# Reshaping an antibody against a PTS sugar transporter

The surface this antibody covered was a stretch of helix and the loop after it, on a target from a Bacillales PTS sugar transporter. The helix offered charged side chains, a histidine and a tryptophan, while the loop mixed polar and hydrophobic residues.

Target sequence: MVLNKSLAKVVVEINETANKFQSSIVIKTDDKTIDAKSILGLTYTVLNSQSFQVEIHGEDEEGAKRAMSHVFWKNNLPIELV

Starting antibody Fv: VH: DVQLQESGPSLVKPSQTLSLTCSVTGDTRRVFRNSWIRKFPGNRLEYMGYVSLSGSTTYNPSLKSRISITRDTSKNQYYLDLNSVTTEDTATYYCANQFLQYWGQGTLVTVSA VL: DIVLTQSPATLSVTPGNSVSLSCRASQSVEGYLHWYQQKSHESPRLLIKFAKTLESGIPSRFSGSGSGTDFTLSINSVETEDFGMYFCQQDFDDPLTFGGGTKLEIK

Computed backbone of the complex, before any changes:
């Protein structure tokens, strides 16, 4: 399967954003729980899901919540912070 | 689709506390931060602050000692308290989501003796 | 605080003509710059997010450009419903701030 260039950019942007923070950043979908700092898991999740629950914990969690909310919003992906 | 609506008194006396409620209906999951913004006479907008679902707050430093934003997640209601108001606090007050994408209709609050 | 300076303060235009509204930030906000329209007696309406991305339901005659400190909102072939106030807003850093607005009025 040829990965869409636009989709690959979205996955990379989310992953790069997540890796800026010390906080734990976990994305839950209907059938998967993955670490946003893992590019492989993130690729699968973005390809196969239309809803995302994001759980963020750590010393820098407020900044991480803002950045993750922004990157999802920028890419027209729904997000629910839990 | 989500709807936000402000409610509260339209007239408040100087030195009192201005108290407003934001009620959120529809797809309430789209509001994970409740933001407050006010518009002064003369069309100047000021971001006041937010409260998150966890109760975490961030306030504009210009209001830091006077502002409190709280929530009751079971009612999908959010509350703005602004203490020790003066006539300079006369403005239209809006609530909005975290992205300032969905706004309430606004409520004019006049601070006058 | 990041100051957003909008110019001009008032812009008079005949319907059918095109206009550009400027927003300049006191420091880089990267792409975290959003544009709003507010008509009389209405709440602000998001037009453009992240400098360039048109919000769903907004007519294609609206477009945005810029990054860093200099941003432009363009309206191609202004229609009568476009008159009102336009604000830029940054959410790069706290506190979130708005520009002073540009009033678009009929010439």
């Amino acid at each position: 399967m040829v990965l869409n260039k636009s989709l690959a950019k979205v996955v990379v942007e989310i992953n790069e954003t997540a890796n800026k923070f010390q906080s734990s950043i976990v994305i839950k979908t209907d059938d998967k729980t993955i670490d946003a700092k893992s590019i492989l898991g993130l690729t699968y999740t973005v390809l196969n899901s239309q809803s995302f629950q994001v759980e963020i914990h750590g010393e820098d969690e407020e900044g991480a919540k803002r950045a993750m909310s922004h990157v999802f919003w920028k890419n027209n992906l729904p997000i629910e912070l839990v | 689709d989500v709807q936000l609506q402000e409610s509260g008194p339209s007239l408040v006396k100087p030195s009192q506390t201005l108290s407003l409620t934001c009620s959120v209906t529809g797809d309430t999951r789209r509001v994970f931060r409740n933001s407050w913004i006010r518009k002064f006479p003369g069309n100047r907008l000021e971001y006041m602050g937010y409260v998150s679902l966890s109760g975490s707050t961030t306030y504009n430093p210009s209001l830091k000692s006077r502002i409190s934003i709280t929530r009751d997640t079971s009612k999908n209601q959010y509350y703005l308290d602004l203490n020790s108001v003066t006539t300079e606090d006369t403005a239209t007050y809006y609530c909005a989501n975290q992205f300032l994408q969905y706004w309430g209709q606004g409520t004019l609050v006049t601070v006058s003796a | 605080d990041i100051v957003l300076t909008q110019s001009p303060a008032t812009l008079s235009v005949t319907p059918g003509n095109s206009v550009s509204l400027s927003c300049r930030a006191s420091q880089s906000v990267e792409g975290y710059l959003h544009w709003y329209q507010q008509k009389s007696h209405e709440s602000p309406r998001l037009l453009i997010k992240f400098a360039k991305t048109l919000e769903s339901g907004i007519p294609s005659r609206f477009s945005g450009s810029g990054s860093g400190t200099d941003f432009t909102l363009s309206i191609n072939s202004v229609e009568t419903e476009d008159f009102g106030m336009y604000f830029c807003q940054q959410d790069f850093d706290d506190p979130l701030t708005f520009g002073g607005g540009t009033k678009l009025e009929i010439k």

All structures and binding outcomes here are predictions, and none was measured. Each mutant was compared with the parent sequence, meaning the best design up to that point. Numbering runs sequentially along each chain. Antibody residues are marked VH or VL, and unmarked residues belong to the target.

## 1. VH 32

Leucine in place of VH Phe32 scored below the parent sequence. The CDR-H1 phenylalanine had rested against Ser69 and Leu81, and without it the antibody could not be placed reliably. Leucine is also hydrophobic, but perhaps too small to span that patch.

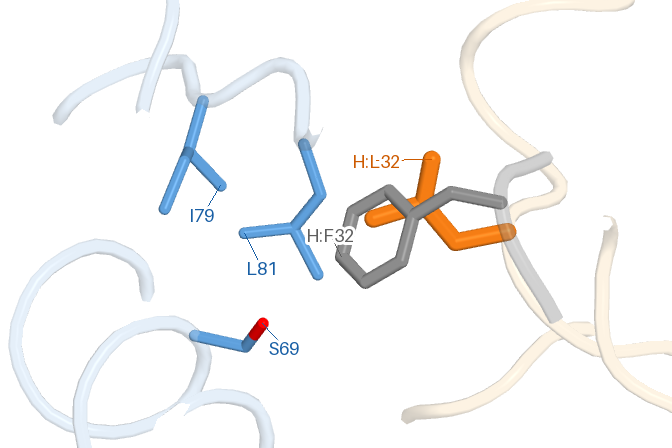
Leucine in place of VH Phe32 near Ser69, Ile79 and Leu81, with the old side chain gray, the new one orange and target residues blue. In every panel, a dashed line is a polar contact in that particular model; the discussion ignores those that don't recur across predictions.

## 2. VH 99 and VL 94

With glutamine in place of VH Phe99 and tyrosine in place of VL Asp94, the mutant scored far below the parent sequence. The CDR-H3 phenylalanine had lain against Ser69 and Trp73, and the CDR-L3 aspartate had formed a salt bridge with Arg66. Losing either ring or charge could explain the uncertain binding mode that followed.

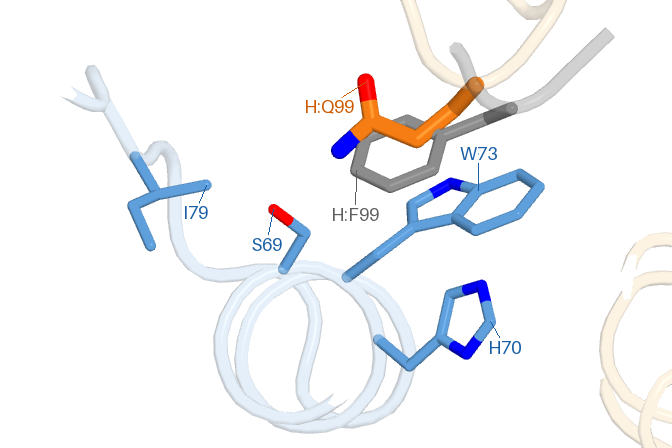
Glutamine in place of VH Phe99, with Ser69, His70, Trp73 and Ile79.

## 3. VH 50

Arginine in place of VH Tyr50 fell far below the parent sequence. This CDR-H2 tyrosine had only grazed Glu62. Arginine might have paired with that acid, but no dependable complex emerged, possibly because Arg66 nearby repelled it.

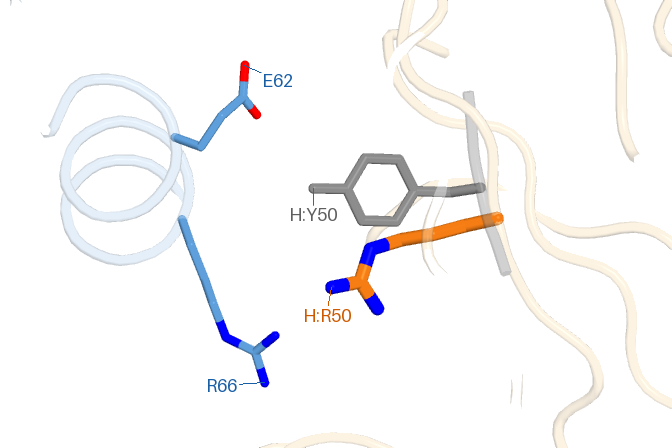
Arginine in place of VH Tyr50, with Glu62 and Arg66.

## 4. VL 96

Valine in place of VL Leu96 scored below the parent sequence. The CDR-L3 leucine had just reached Arg66, whereas the shorter valine made no lasting contact. Even this marginal position may have helped fill the interface.

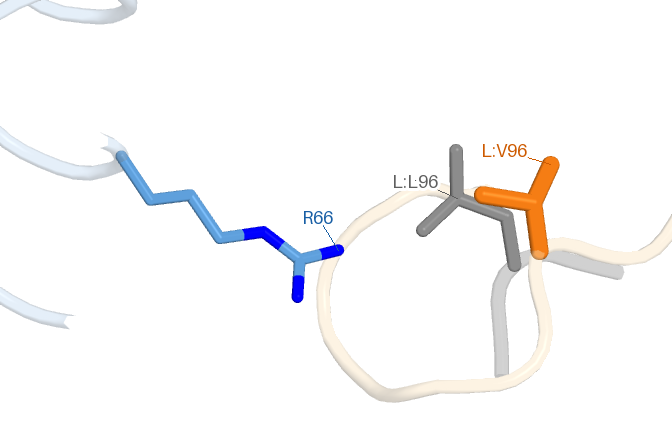
Valine in place of VL Leu96, with Arg66.

## 5. VH 32, VH 99 and VL 92

This mutant combined valine in place of VH Phe32, tyrosine in place of VH Phe99 and leucine in place of VL Phe92, and scored below the parent sequence. The tyrosine kept Ser69 and Trp73, and the leucine still brushed Arg66, but the valine lost Ser69 and Leu81. VH Arg29 also left Glu80, and VH Arg33 lost its salt bridge to Glu62. These losses suggested a loosened CDR-H1, though no swap was isolated.

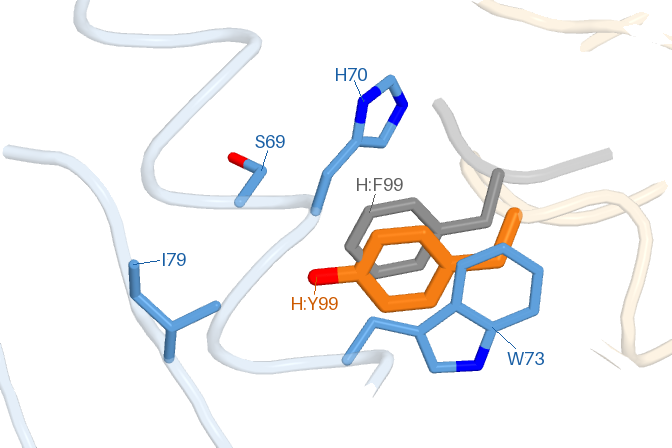
Tyrosine in place of VH Phe99, with Ser69, His70, Trp73 and Ile79.

## 6. VH 98

Asparagine in place of VH Gln98 scored above the parent sequence and was carried forward. Neither amide engaged the target steadily, so the shorter one probably acted indirectly, perhaps by reshaping CDR-H3. VH Arg30 now met Pro78 and VH Gln101 met Trp73, while the bridge between VH Arg33 and Glu62 disappeared.

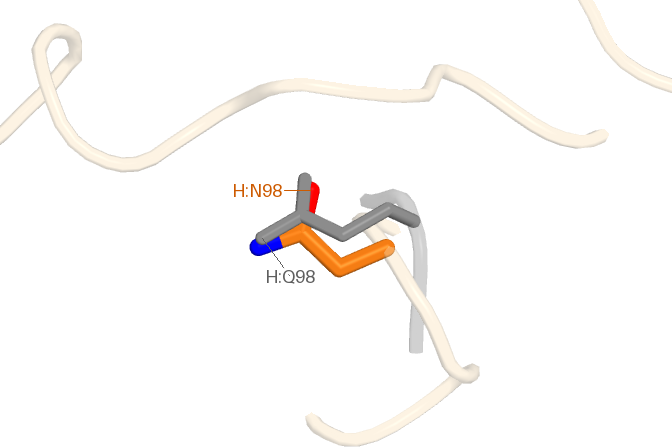
Asparagine in place of VH Gln98, with no target residue close enough to draw.

## 7. VH 33 and VL 91

Glutamate in place of VH Arg33, together with serine in place of VL Asp91, scored far below the parent sequence. The glutamate turned a like-charge approach to Arg66 into a salt bridge. The serine, however, kept only a hydrogen bond to His70, giving up the aspartate's packing there and its backbone hydrogen bond to Arg66. The antibody shifted and VL Leu46 left Trp73, so a new charge pair evidently did not compensate.

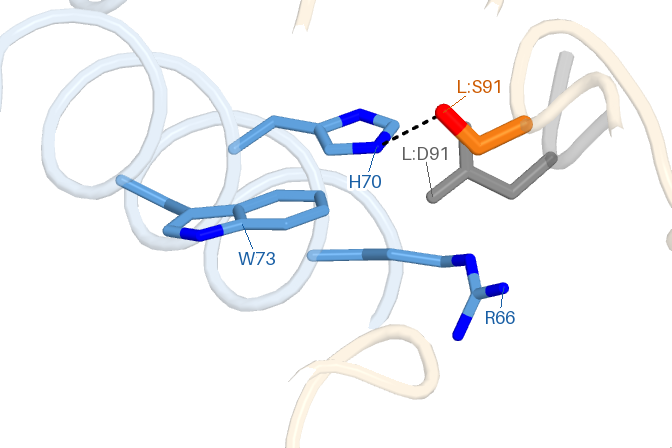
Serine in place of VL Asp91, with Arg66, His70 and Trp73.

## 8. VL 34 and VL 50

Proline in place of VL His34 and isoleucine in place of VL Phe50 put the mutant far below the parent sequence. The isoleucine retained the CDR-L2 contacts with His70, Trp73 and Lys74, and VH Tyr50 gained a hydrogen bond to Arg66. But the proline lost the histidine's contact with Trp73 and, lacking a backbone NH, may also have disturbed the fold.

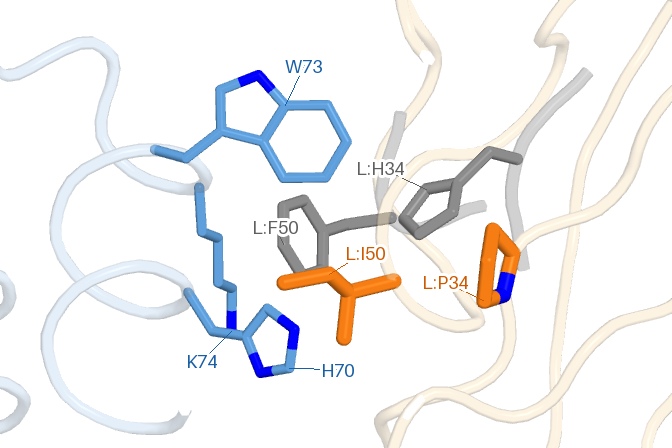
Isoleucine in place of VL Phe50 and proline in place of VL His34, with His70, Trp73 and Lys74.

## 9. VH 29, VH 30 and VL 32

The swaps were lysine in place of VH Arg29, serine in place of VH Arg30 and histidine in place of VL Tyr32, and together they scored far below the parent sequence. The lysine only skimmed Glu80, and the small serine traded packing against Pro78 for a faint touch on Ile79. The histidine added a hydrogen bond to His70, yet VL Asp91 stopped packing there and VL Leu46 lost Trp73.

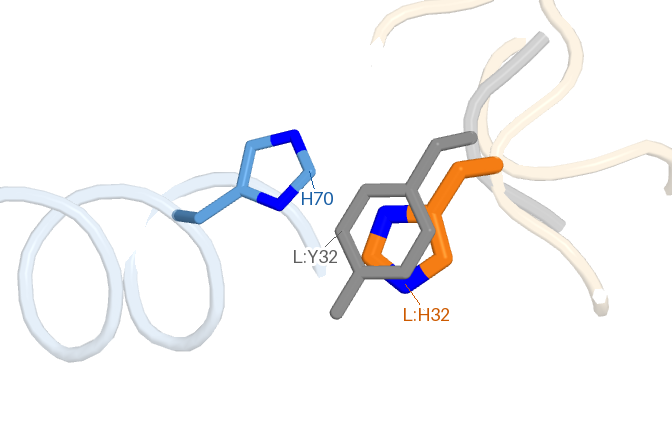
Histidine in place of VL Tyr32, with His70.

## 10. VL 34, VL 50 and VL 92

A mutant with leucine in place of each of VL His34, VL Phe50 and VL Phe92 scored far below the parent sequence. The first two rings had flanked Trp73, and the third had brushed Arg66. The modelled placement became unreliable, perhaps because branched side chains fit an indole less well than flat rings do.

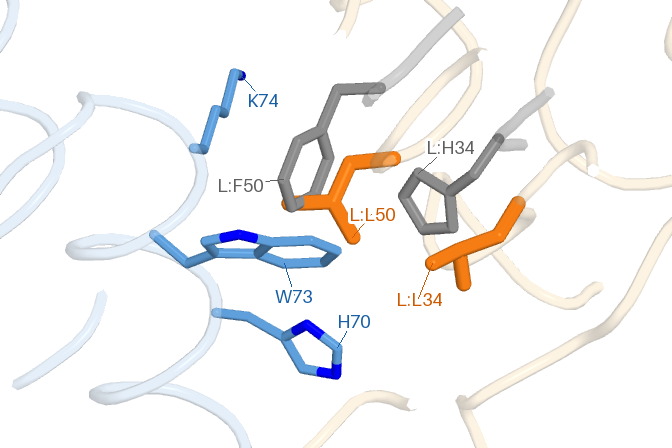
Leucine in place of VL Phe50 and VL His34, with His70, Trp73 and Lys74.

## 11. VH 33, VH 99 and VL 49

Tyrosine in place of each of VH Arg33, VH Phe99 and VL Lys49 landed far below the parent sequence, with no trustworthy binding mode. The arginine had leaned on Arg66, and the phenylalanine on Arg66, Ser69, His70 and Trp73. The framework lysine had lain along Trp73, hydrogen bonding to its backbone and to Asn76, a role that a rigid ring would probably struggle to copy.

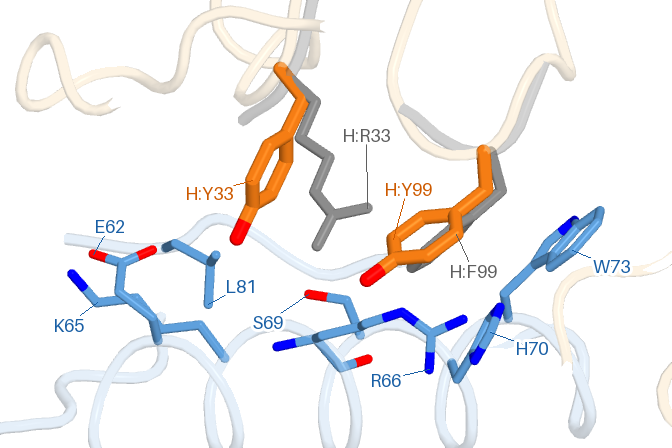
Tyrosine in place of VH Phe99 and VH Arg33, overlaid on the parent's pose, with target residues including Arg66, His70 and Trp73.

## 12. VH 29 and VH 99

Glutamine in place of VH Arg29 plus asparagine in place of VH Phe99 scored far below the parent sequence. The arginine had lain against Glu80 and the phenylalanine across the helix. As in mutant 2, an amide at VH 99 came with uncertain placement, hinting that this spot needed a broad hydrophobic face.

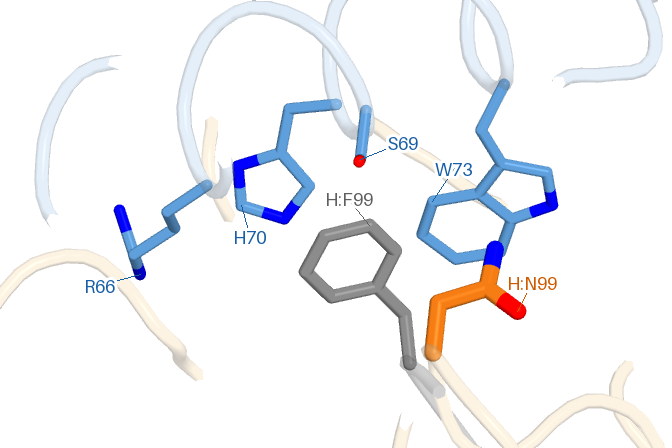
Asparagine in place of VH Phe99, overlaid on the parent's pose, with Arg66, Ser69, His70 and Trp73.

## 13. VL 94 and VL 95

With glutamate in place of VL Asp94 and leucine in place of VL Pro95, the mutant rose above the parent sequence, and both swaps were kept. The aspartate had by now lost its hold on Arg66. The longer glutamate lay against that arginine and restored the salt bridge, while VL Asp93 gained a backbone hydrogen bond to it. The leucine made no stable contact but may have freed the loop.

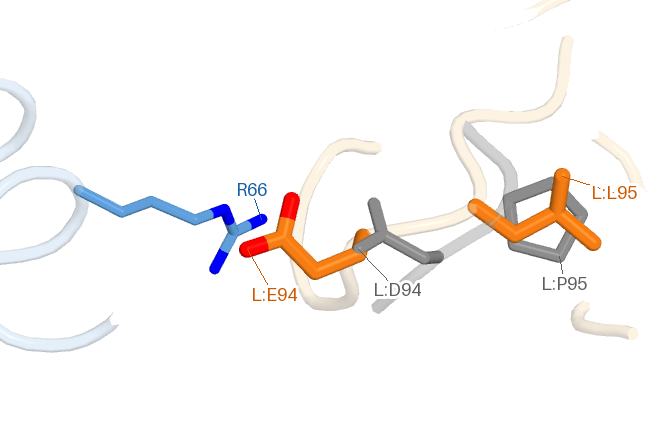
Glutamate in place of VL Asp94 and leucine in place of VL Pro95, with Arg66.

## 14. VH 29, VL 32 and VL 53

Lysine in place of VH Arg29, histidine in place of VL Tyr32 and isoleucine in place of VL Thr53 scored above the parent sequence, and all were adopted. The lysine and histidine preserved contacts with Glu80 and His70. Unlike the threonine, the isoleucine reached Lys74, whose aliphatic stem suits a hydrophobic neighbour. VL Glu94 kept its bridge to Arg66 but lost its packing there, and the VL Asp93 bond went too.

The first two swaps had also appeared in mutant 9. That cast suspicion on its serine at VH 30, although the parent sequences differed.

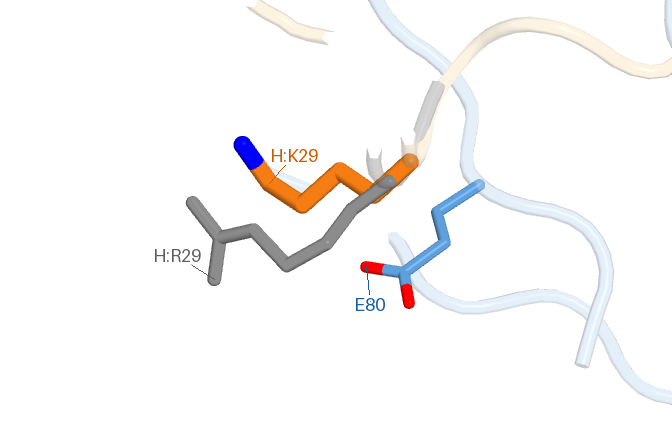
Lysine in place of VH Arg29, with Glu80.

## 15. VH 31

Serine in place of VH Val31 scored below the parent sequence. Neither residue held a target contact, so the contacts did not explain the drop.

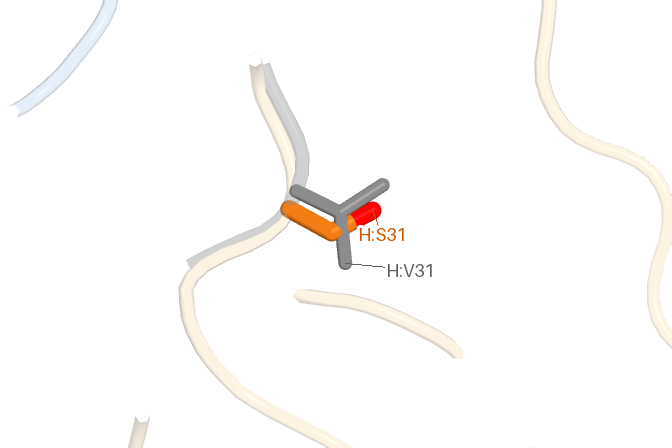
Serine in place of VH Val31, with no target residue close enough to draw.

## 16. VH 32 and VH 53

Pairing valine in place of VH Phe32 with asparagine in place of VH Leu53 gave a mutant far below the parent sequence. The antibody moved, carrying VH 32 from Ser69 and Leu81 to Trp73 and Pro78, while VH 53 grazed Glu80 instead of Leu81. New hydrogen bonds reached the target's Ser51, Asn76 and Glu80, but VH Lys29 left Glu80 and VH Arg33 left Arg66. The phenylalanine may have been anchoring the original position.

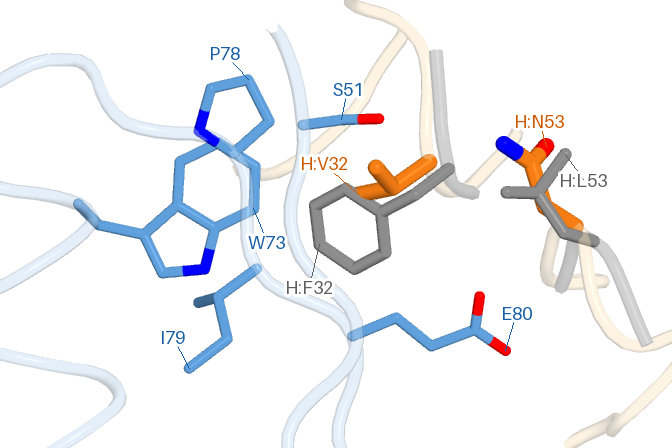
Valine in place of VH Phe32 and asparagine in place of VH Leu53, with the old binder overlaid on the new pose beside Ser51, Trp73, Pro78, Ile79 and Glu80.

## 17. VH 53, VL 34 and VL 50

Phenylalanine in place of VH Leu53, arginine in place of VL His34 and isoleucine in place of VL Phe50 scored far below the parent sequence. The leucine had only brushed Leu81, whereas both VL rings had bordered Trp73. No reliable complex was predicted. As in mutants 8 and 10, the rings went together, so their separate contributions remained unknown.

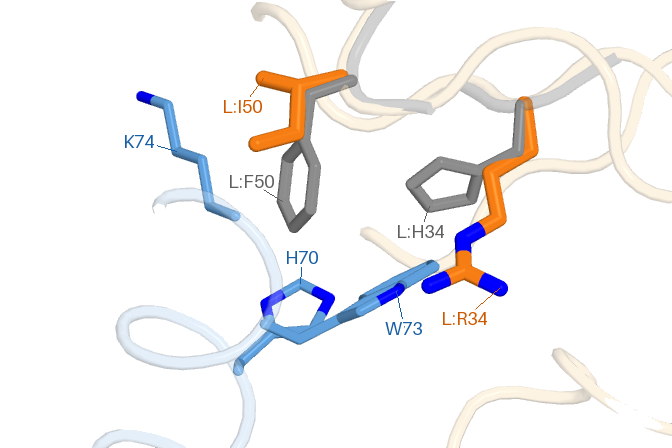
Isoleucine in place of VL Phe50 and arginine in place of VL His34, overlaid on the parent's pose, with His70, Trp73 and Lys74.

## The final design

Mutant 14 was the best overall, scoring far above the starting antibody with a confidently predicted interface. It carried VH Lys29 and VH Asn98, along with VL His32, VL Ile53, VL Glu94 and VL Leu95.

Final sequence: VH: DVQLQESGPSLVKPSQTLSLTCSVTGDTKRVFRNSWIRKFPGNRLEYMGYVSLSGSTTYNPSLKSRISITRDTSKNQYYLDLNSVTTEDTATYYCANNFLQYWGQGTLVTVSA VL: DIVLTQSPATLSVTPGNSVSLSCRASQSVEGHLHWYQQKSHESPRLLIKFAKILESGIPSRFSGSGSGTDFTLSINSVETEDFGMYFCQQDFDELLTFGGGTKLEIK

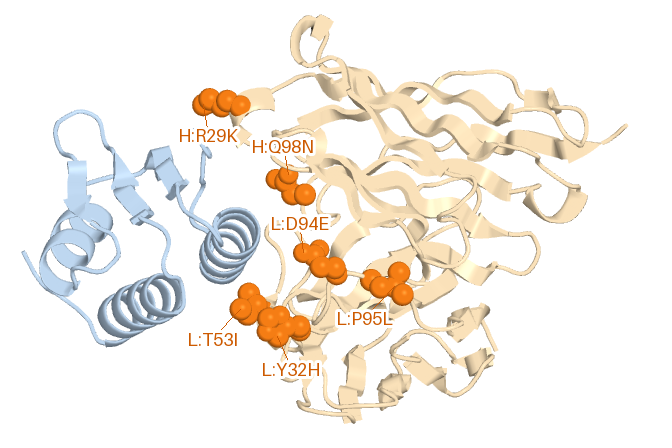
The final complex, with the target pale blue, the binder pale orange and side chains that differ from the start as orange spheres.

## What this target wants

The predictions favored enclosing Trp73 and neighbouring His70. Rings at VH Phe99, VL His34 and VL Phe50 formed that core, supported by VL Leu46, the hydrogen bonds of VL Lys49 and VL Asp91, and a ring at VL 32.

Around it, they favored phenylalanine at VH 32 over Ser69 and Leu81, and long side chains at VH 29 and VH 30 against Glu80 and Pro78. A glutamate at VL 94 reaching Arg66 and a hydrophobic VL 53 beside Lys74 also featured in improved designs, though neither was tested alone. Positions without steady contacts mattered too, with asparagine preferred at VH 98 and valine at VH 31.

The predictions argued against shrinking VH Phe32 or VL Leu96, placing arginine at VH 50, or giving up the rings around Trp73. An extra hydrogen bond or salt bridge did not rescue mutants that lost established packing.